# Tuning a minibinder against a Bradyrhizobium IclR domain protein

The target is an IclR helix-turn-helix domain-containing protein from Bradyrhizobium.

Target sequence: MPQQPPKLYYIARLWIELSQQLERTMIPSTRARPSARSGLVQVGTAVFIGTVEDRPMTATNVADYIGIPRSTVIRHLRTLRRDGRVQEIGGALYRTSSRQLERMLRQDHRTAVKLVRSTSERLSRS

Starting binder: MLSPEERSFVRGLREAENDPEFLRDLPEILRAFAEEVESSERASADALFSFFRDPFPFLASLGRRRRS

Computed backbone of the complex, before any changes:
């Protein structure tokens, strides 16, 4: 290789790879329209953060957190619930389902940490 | 049509190309990012989501914290 890649190449690669991982985790591969994918990832991830913090979220909490309309959040929650990624608990509260939580904490988190660490190491040598 | 995250990424990439202080600081910024994602599952989730939504402003905020 004649030259080290520019620093911004490593950031772009990291962002693309992490974005693809989040989409695989949150979006059923065959059902989401392209226009809905960003919202599904955001709603699913916001609910996940609430679950990890032991603070289950209402649709209003999610909408306020990610800055999209409550009606849009409700549609995405229905999709995620139907697909088994989110479950409703009493009081119109939502959490990440136990199966999805285990997948995200065990597999997806470890992969994300490795990607960030690898990128950091490459940038330190460039 | 680009998603909001993709628009933030493209805009930030163009701005970063013209920001030599940010480029100089990137190795330290990414070390801080790695430390944050390794510190706890909660910190990791918040950091990764912030990076996904708004990558270059997130990295810039890490750079400001490392300098203070």

None of these binders has been made or tested, so every structure and outcome below is a prediction.

## Helix 2 and the helix 3 contact face

The first candidate, Phe33Ile, is likely a major setback. The binder's Phe33, in helix 2, rests against the target's Val116, and isoleucine keeps that contact. Small shifts appear elsewhere, including the loss of a backbone hydrogen bond between the binder's Phe51 and the target's Trp15. The flat ring may support the surrounding fold better than a branched side chain does, but the contacts alone don't explain so large a drop.

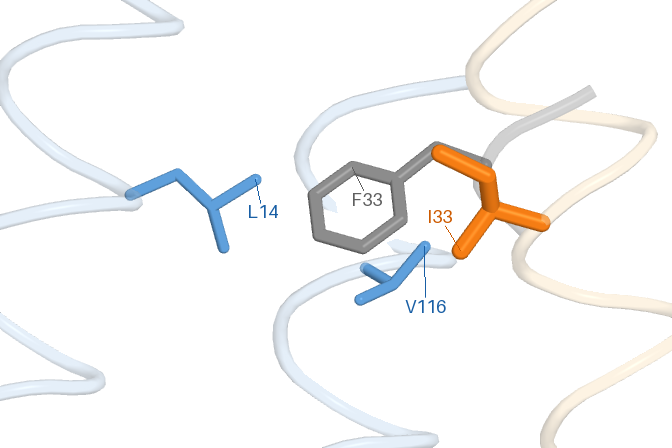
Phe33Ile beside target Leu14 and Val116, with the old side chain in gray, the new one in orange and the target's residues in blue. Only one of the repeated predictions is pictured each time, with dashes for its possible hydrogen bonds; only those that persist from model to model count as bonds in the text.

The next candidate combines Glu5Pro, Glu41Pro and Phe52Tyr, and its predicted affinity goes up. In helix 1, Pro5 gives up the glutamate's hydrogen bonds to the target's Ser38 and Gln42. In helix 3, Pro41 stays against the target's Leu105 but loses His109. Further along that helix, Tyr52 keeps the phenylalanine's contacts with the target's Trp15, Ser19, Leu22 and Val41, reaches Gln42, and hydrogen bonds to Ser38.

Tyrosine plausibly suits this site because it adds a polar tip to the ring and takes over a partner that Glu5 leaves behind. Since the mutations arrive together, though, none can be credited alone. All three carry forward in the new incumbent, the best design so far.

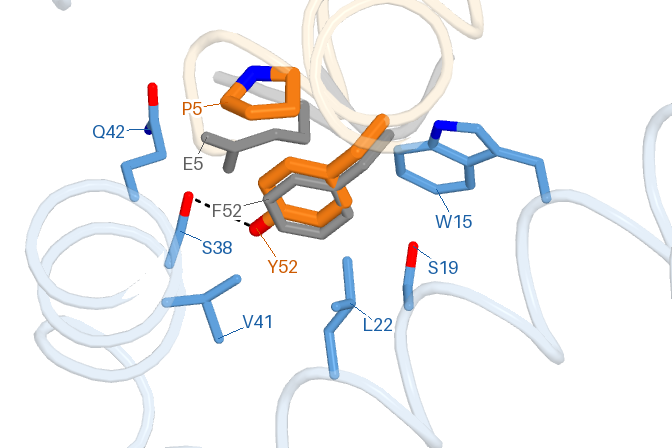
Phe52Tyr and Glu5Pro with target Trp15, Ser19, Leu22, Ser38, Val41 and Gln42.

Relative to the incumbent, Leu48Phe does essentially nothing to predicted binding. This helix 3 leucine lies against the target's Leu18 and Ala112, and phenylalanine keeps both while adding Val113. The binder's Asp46 also trades its proximity to the target's Glu53 for a hydrogen bond to Tyr65. There seems to be room for a larger hydrophobic group, but no reward for it, so Leu48 stays.

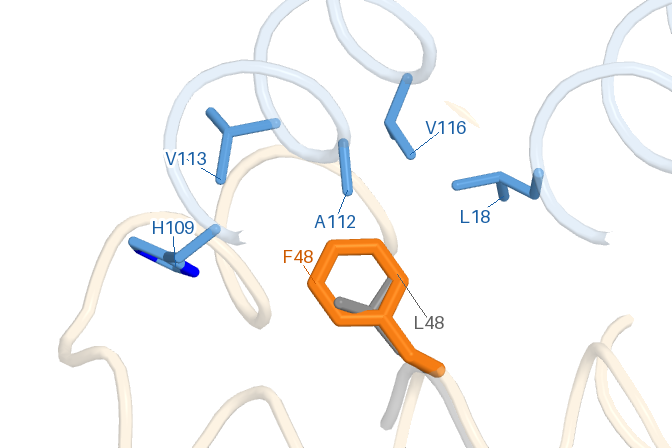
Leu48Phe among target Leu18, His109, Ala112, Val113 and Val116.

## Where helices 2 and 3 meet the target's C-terminal region

After Arg31Lys, the modelled interface is about as stable as before. The helix 2 arginine hydrogen bonds to the target's Ser124, whereas lysine only brushes Ser120 and Ser124. That bond apparently contributes little, as is common for polar contacts that compete with water. The incumbent keeps its arginine.

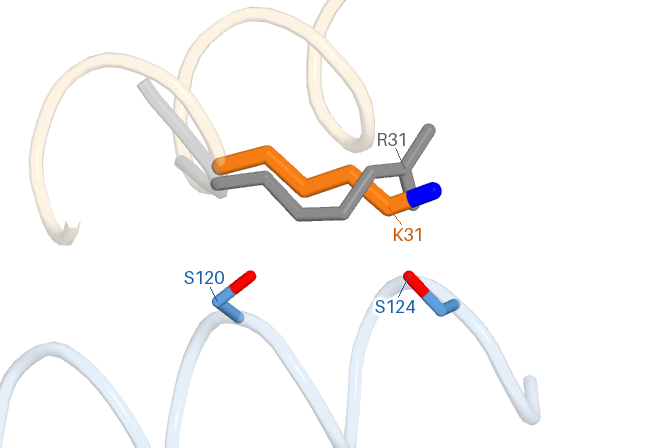
Arg31Lys near target Ser120 and Ser124.

Leu30Arg is likely a large step backward. Also in helix 2, Leu30 nestles among the target's Ile11, Thr119, Ser120 and Leu123. Arginine holds on to Ser120 and Leu123 but loses the others and finds no salt bridge. The probable cost is putting a long, charged side chain in a snug site with no acidic partner to compensate for the water it sheds. Leucine stays.

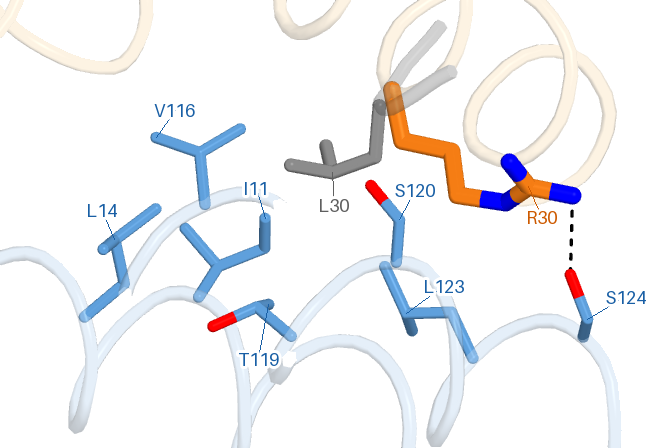
Leu30Arg with target Ile11, Thr119, Ser120, Leu123 and their neighbors.

With Ala45Lys, predicted affinity goes down. The helix 3 alanine sits against the target's Phe48. Lysine keeps that contact, reaches the target's Met104 and forms a salt bridge with its Asp108, while the binder's Arg42 loses touch with the target's Glu53. A new salt bridge doesn't guarantee a gain. Confining and partly burying a flexible lysine may cost more than the pairing returns, and the mutation is dropped.

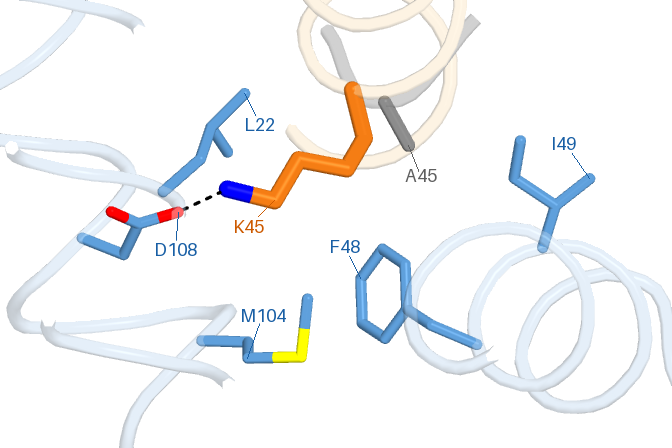
Ala45Lys with target Phe48, Met104 and Asp108.

## The patch around the target's Trp15 and Lys7

Compared with the incumbent, Tyr52Lys reduces predicted binding. Lysine preserves the backbone hydrogen bond to the target's Trp15 and the contacts with Ser19 and Leu22, but loses Val41, Gln42 and the bond to Ser38. The binder's Phe49 also comes away from the target's Gln42 and Ile66. A thin, charged chain probably can't fill the space that an aromatic ring occupies here, so Tyr52 remains.

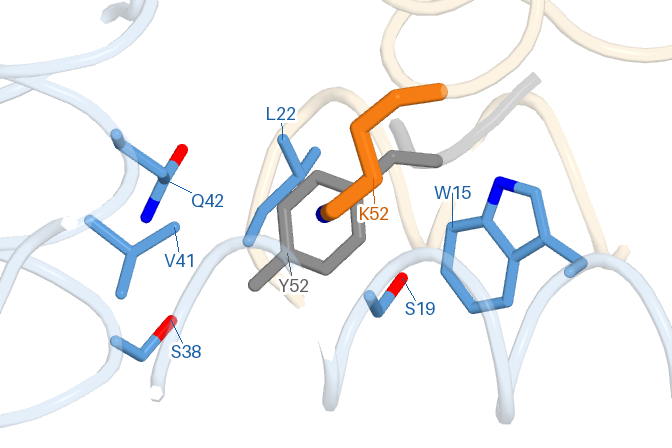
Tyr52Lys with target Trp15, Ser19, Leu22, Ser38, Val41 and Gln42.

The interface after Arg24Val is plausibly as stable as before. Either side chain at this helix 2 position only grazes the target's Lys7. Removing a positive charge near a lysine might sound useful, but the two are probably too loosely associated for it to matter. The incumbent is unchanged.

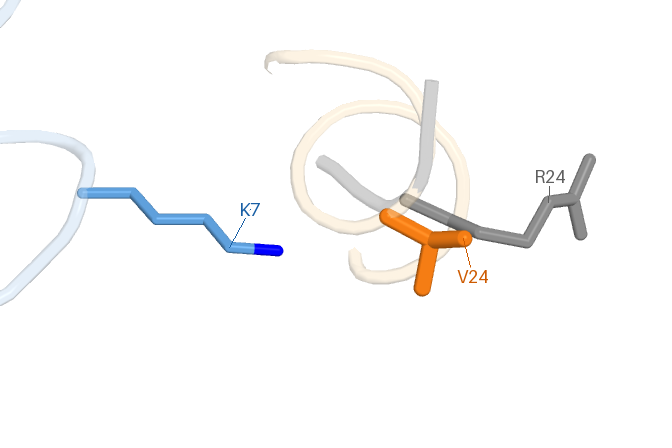
Arg24Val near target Lys7.

## Helix 3 by the target's Glu53, and the flanking helices

Asp46Tyr is likely an improvement. The helix 3 aspartate puts its negative charge close to the target's Glu53. Tyrosine is neutral and makes only glancing contact with the target's Ile49 and Tyr65. With so little new packing, the most reasonable reading is that the gain comes from relieving charge repulsion. This candidate becomes the incumbent.

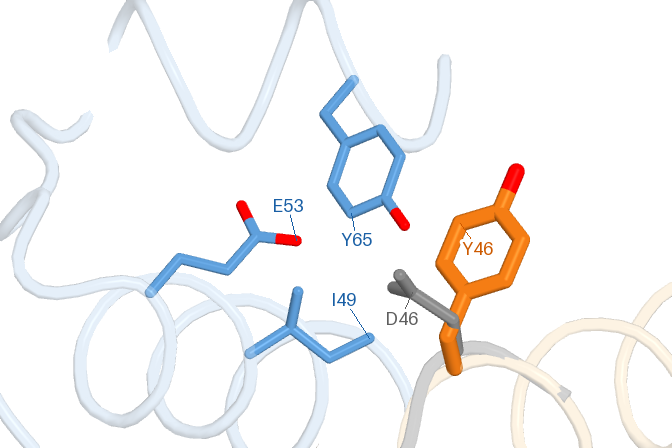
Asp46Tyr with target Ile49, Glu53 and Tyr65.

Predicted affinity for Ala34Leu stays about the same. Alanine in this helix 2 position scarcely reaches the target's Val116 and Arg117, while leucine settles against both. The extra contact brings no clear benefit, perhaps because the site is partly exposed and little additional hydrophobic surface gets buried. Ala34 is retained.

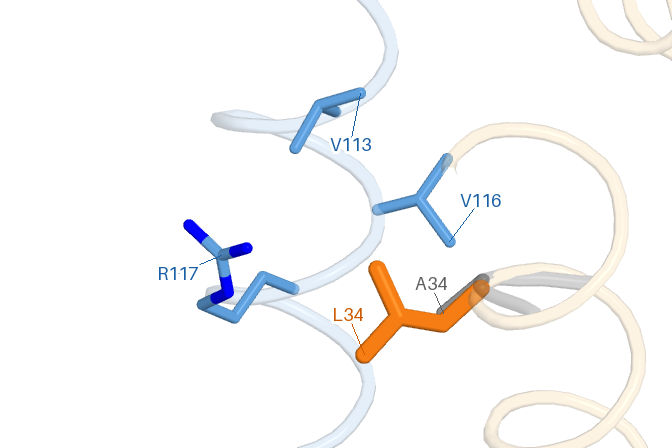
Ala34Leu beside target Val113, Val116 and Arg117.

Leu59Gln sharply reduces predicted binding relative to the incumbent. Leu59, in helix 4, lies against the target's Ile11, and glutamine makes no lasting contact with the target. The binder's Phe51 now touches Ile11 and loses its backbone hydrogen bond to the target's Trp15.

The binder's Leu26, Leu30 and Phe56 also gather around Ile11 in the starting model. A polar amide probably disrupts this hydrophobic cluster, and possibly the binder's own core with it. Leu59 stays.

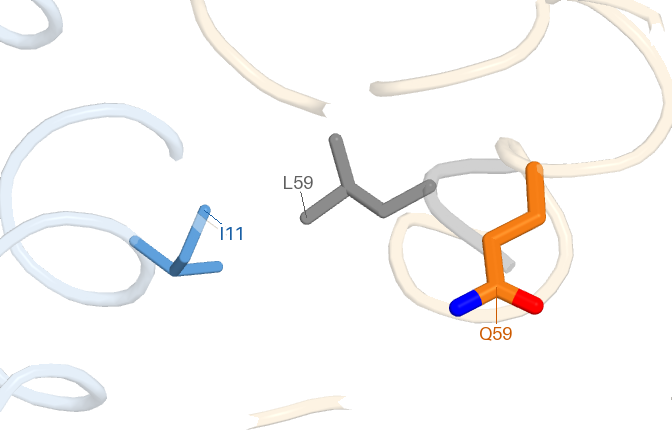
Leu59Gln next to target Ile11.

After Arg42Gln, the interface is plausibly no more or less stable. Both side chains at this helix 3 position lie along the target's Val52 and Glu53. The arginine isn't forming a salt bridge in this incumbent, which may be why its charge can go without penalty. With nothing gained, Arg42 remains.

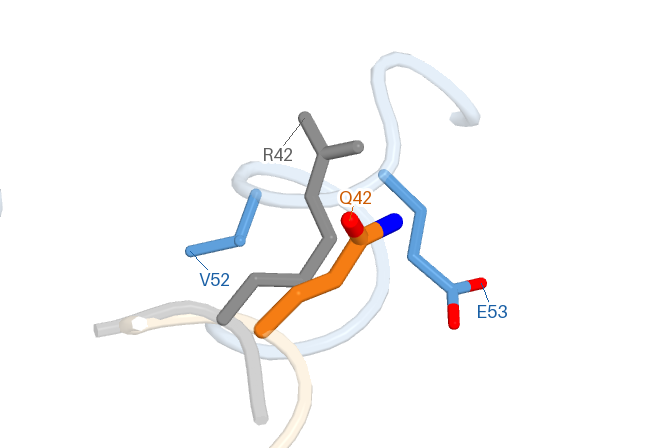
Arg42Gln with target Val52 and Glu53.

Tyr46Arg is likely a step forward. Where tyrosine only skims the surface, arginine lies against the target's Ile49, forms a salt bridge with Glu53 and hydrogen bonds to Tyr65. Its hydrocarbon stem suits the isoleucine, and its charged tip suits the polar partners.

Position 46 has now gone from negative to neutral to positive, with a predicted gain at each step. That trend suggests the target's Glu53 sets the preference here. Arg46 carries forward in the new incumbent.

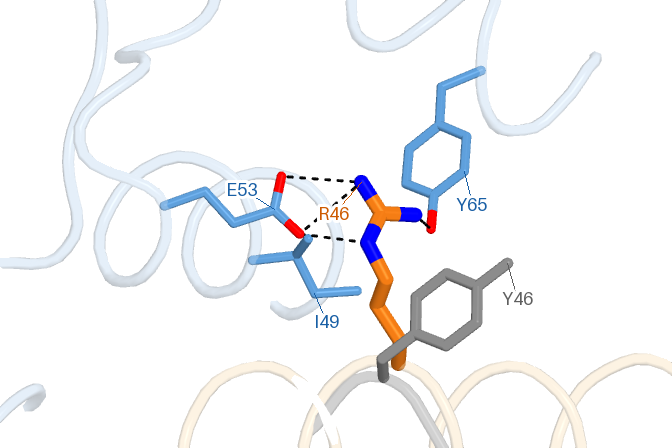
Tyr46Arg with target Ile49, Glu53 and Tyr65.

## Around the target's Trp15, Ile11 and Arg117

For Glu6Ala, predicted affinity holds roughly steady. In helix 1, glutamate and alanine alike make only marginal contact with the target's Trp15. The binder's Pro41 slips away from the target's Leu105, with no evident net cost. Position 6 looks peripheral, and the incumbent keeps Glu6.

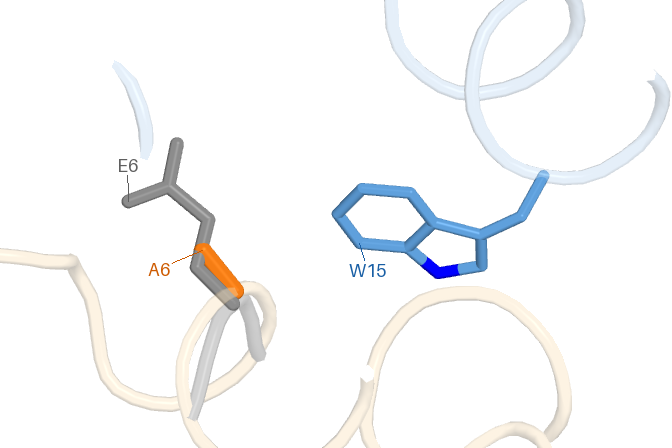
Glu6Ala near target Trp15.

Leu30Val makes essentially no difference to predicted binding. The shorter valine keeps the target's Thr119, Ser120 and Leu123 but no longer reaches Ile11, and the binder's Ala34 closes in on the target's Val116. Arginine at this position also lost Ile11, so that loss alone is unlikely to explain its poor showing. Being compact and nonpolar seems to matter more than exact length. Leu30 stays.

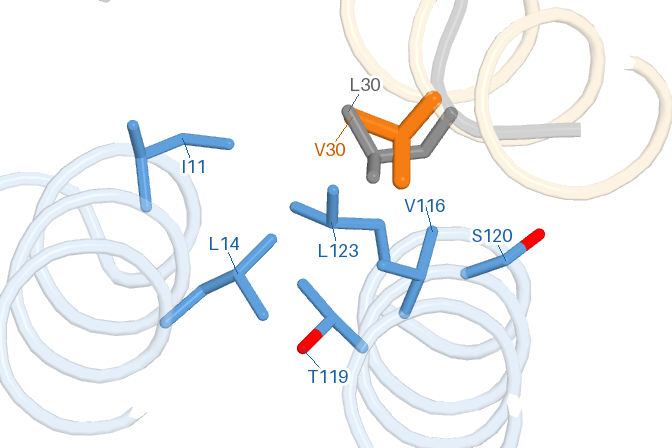
Leu30Val with target Ile11, Thr119, Ser120, Leu123 and their neighbors.

With Glu6Thr, Glu38Tyr and Pro55Asp together, the interface is plausibly much less stable. The prediction yields no reliable bound arrangement, so only the old contacts can be described. The binder's Glu6 grazes the target's Trp15. Glu38, in helix 2, touches the target's Val113 and forms a salt bridge with Arg117, and Pro55, in helix 4, rests on Trp15.

Tyrosine can't make that salt bridge, and aspartate would bring a negative charge to an aromatic surface. Either could hurt, and although position 6 tolerates alanine, threonine hasn't been tried alone. The blame can't be assigned to one mutation, and none is kept.

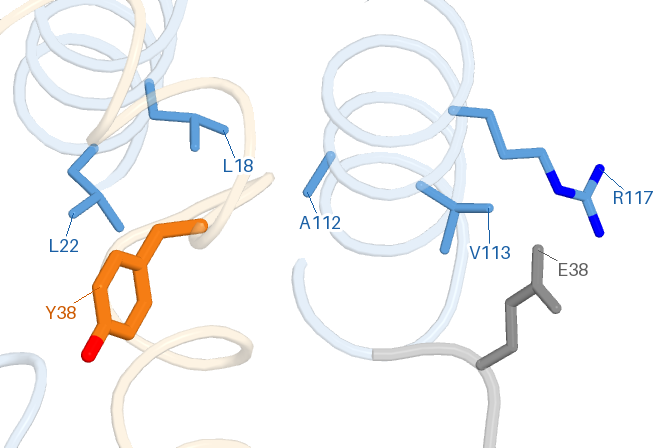
Glu38Tyr, laid onto the incumbent's pose, with target Leu18, Leu22, Ala112, Val113 and Arg117.

## What this target wants from a binder

The best design overall is the Tyr46Arg candidate. It differs from the start by Glu5Pro, Glu41Pro, Asp46Arg and Phe52Tyr, has a confidently modelled interface, and is predicted to bind far better.

Final binder: MLSPPERSFVRGLREAENDPEFLRDLPEILRAFAEEVESSPRASARALFSFYRDPFPFLASLGRRRRS

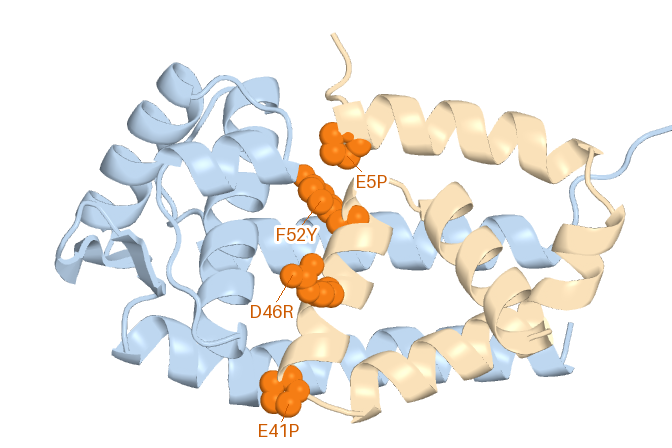
The whole final complex, with the target in pale blue, the binder in pale orange and the side chains that differ from the start as orange spheres.

The predictions favor a hydrophobic center with well-matched polar groups around it. On the binder, they favor phenylalanine at 33, leucine at 59 against the target's Ile11, and a compact nonpolar residue at 30, either leucine or valine. Position 48 accepts leucine or phenylalanine. The binder's Phe9, Leu26, Phe49, Phe51 and Phe56 supply much of the remaining modelled packing, though none was mutated.

Along helix 3, the predictions favor alanine over lysine at 45 and an aromatic ring at 52, where tyrosine can hydrogen bond to the target's Ser38. The clearest route to better predicted binding is arginine at 46, opposite the target's Glu53. It is prudent to keep the binder's Glu38 and Pro55, although their individual contributions are unresolved.

The models disfavor an acid at 46, arginine at 30, lysine at 45 or 52, glutamine at 59 and isoleucine at 33. The single mutations tried at 6, 24, 31, 34 and 42 change little, even when they add contacts or remove a hydrogen bond.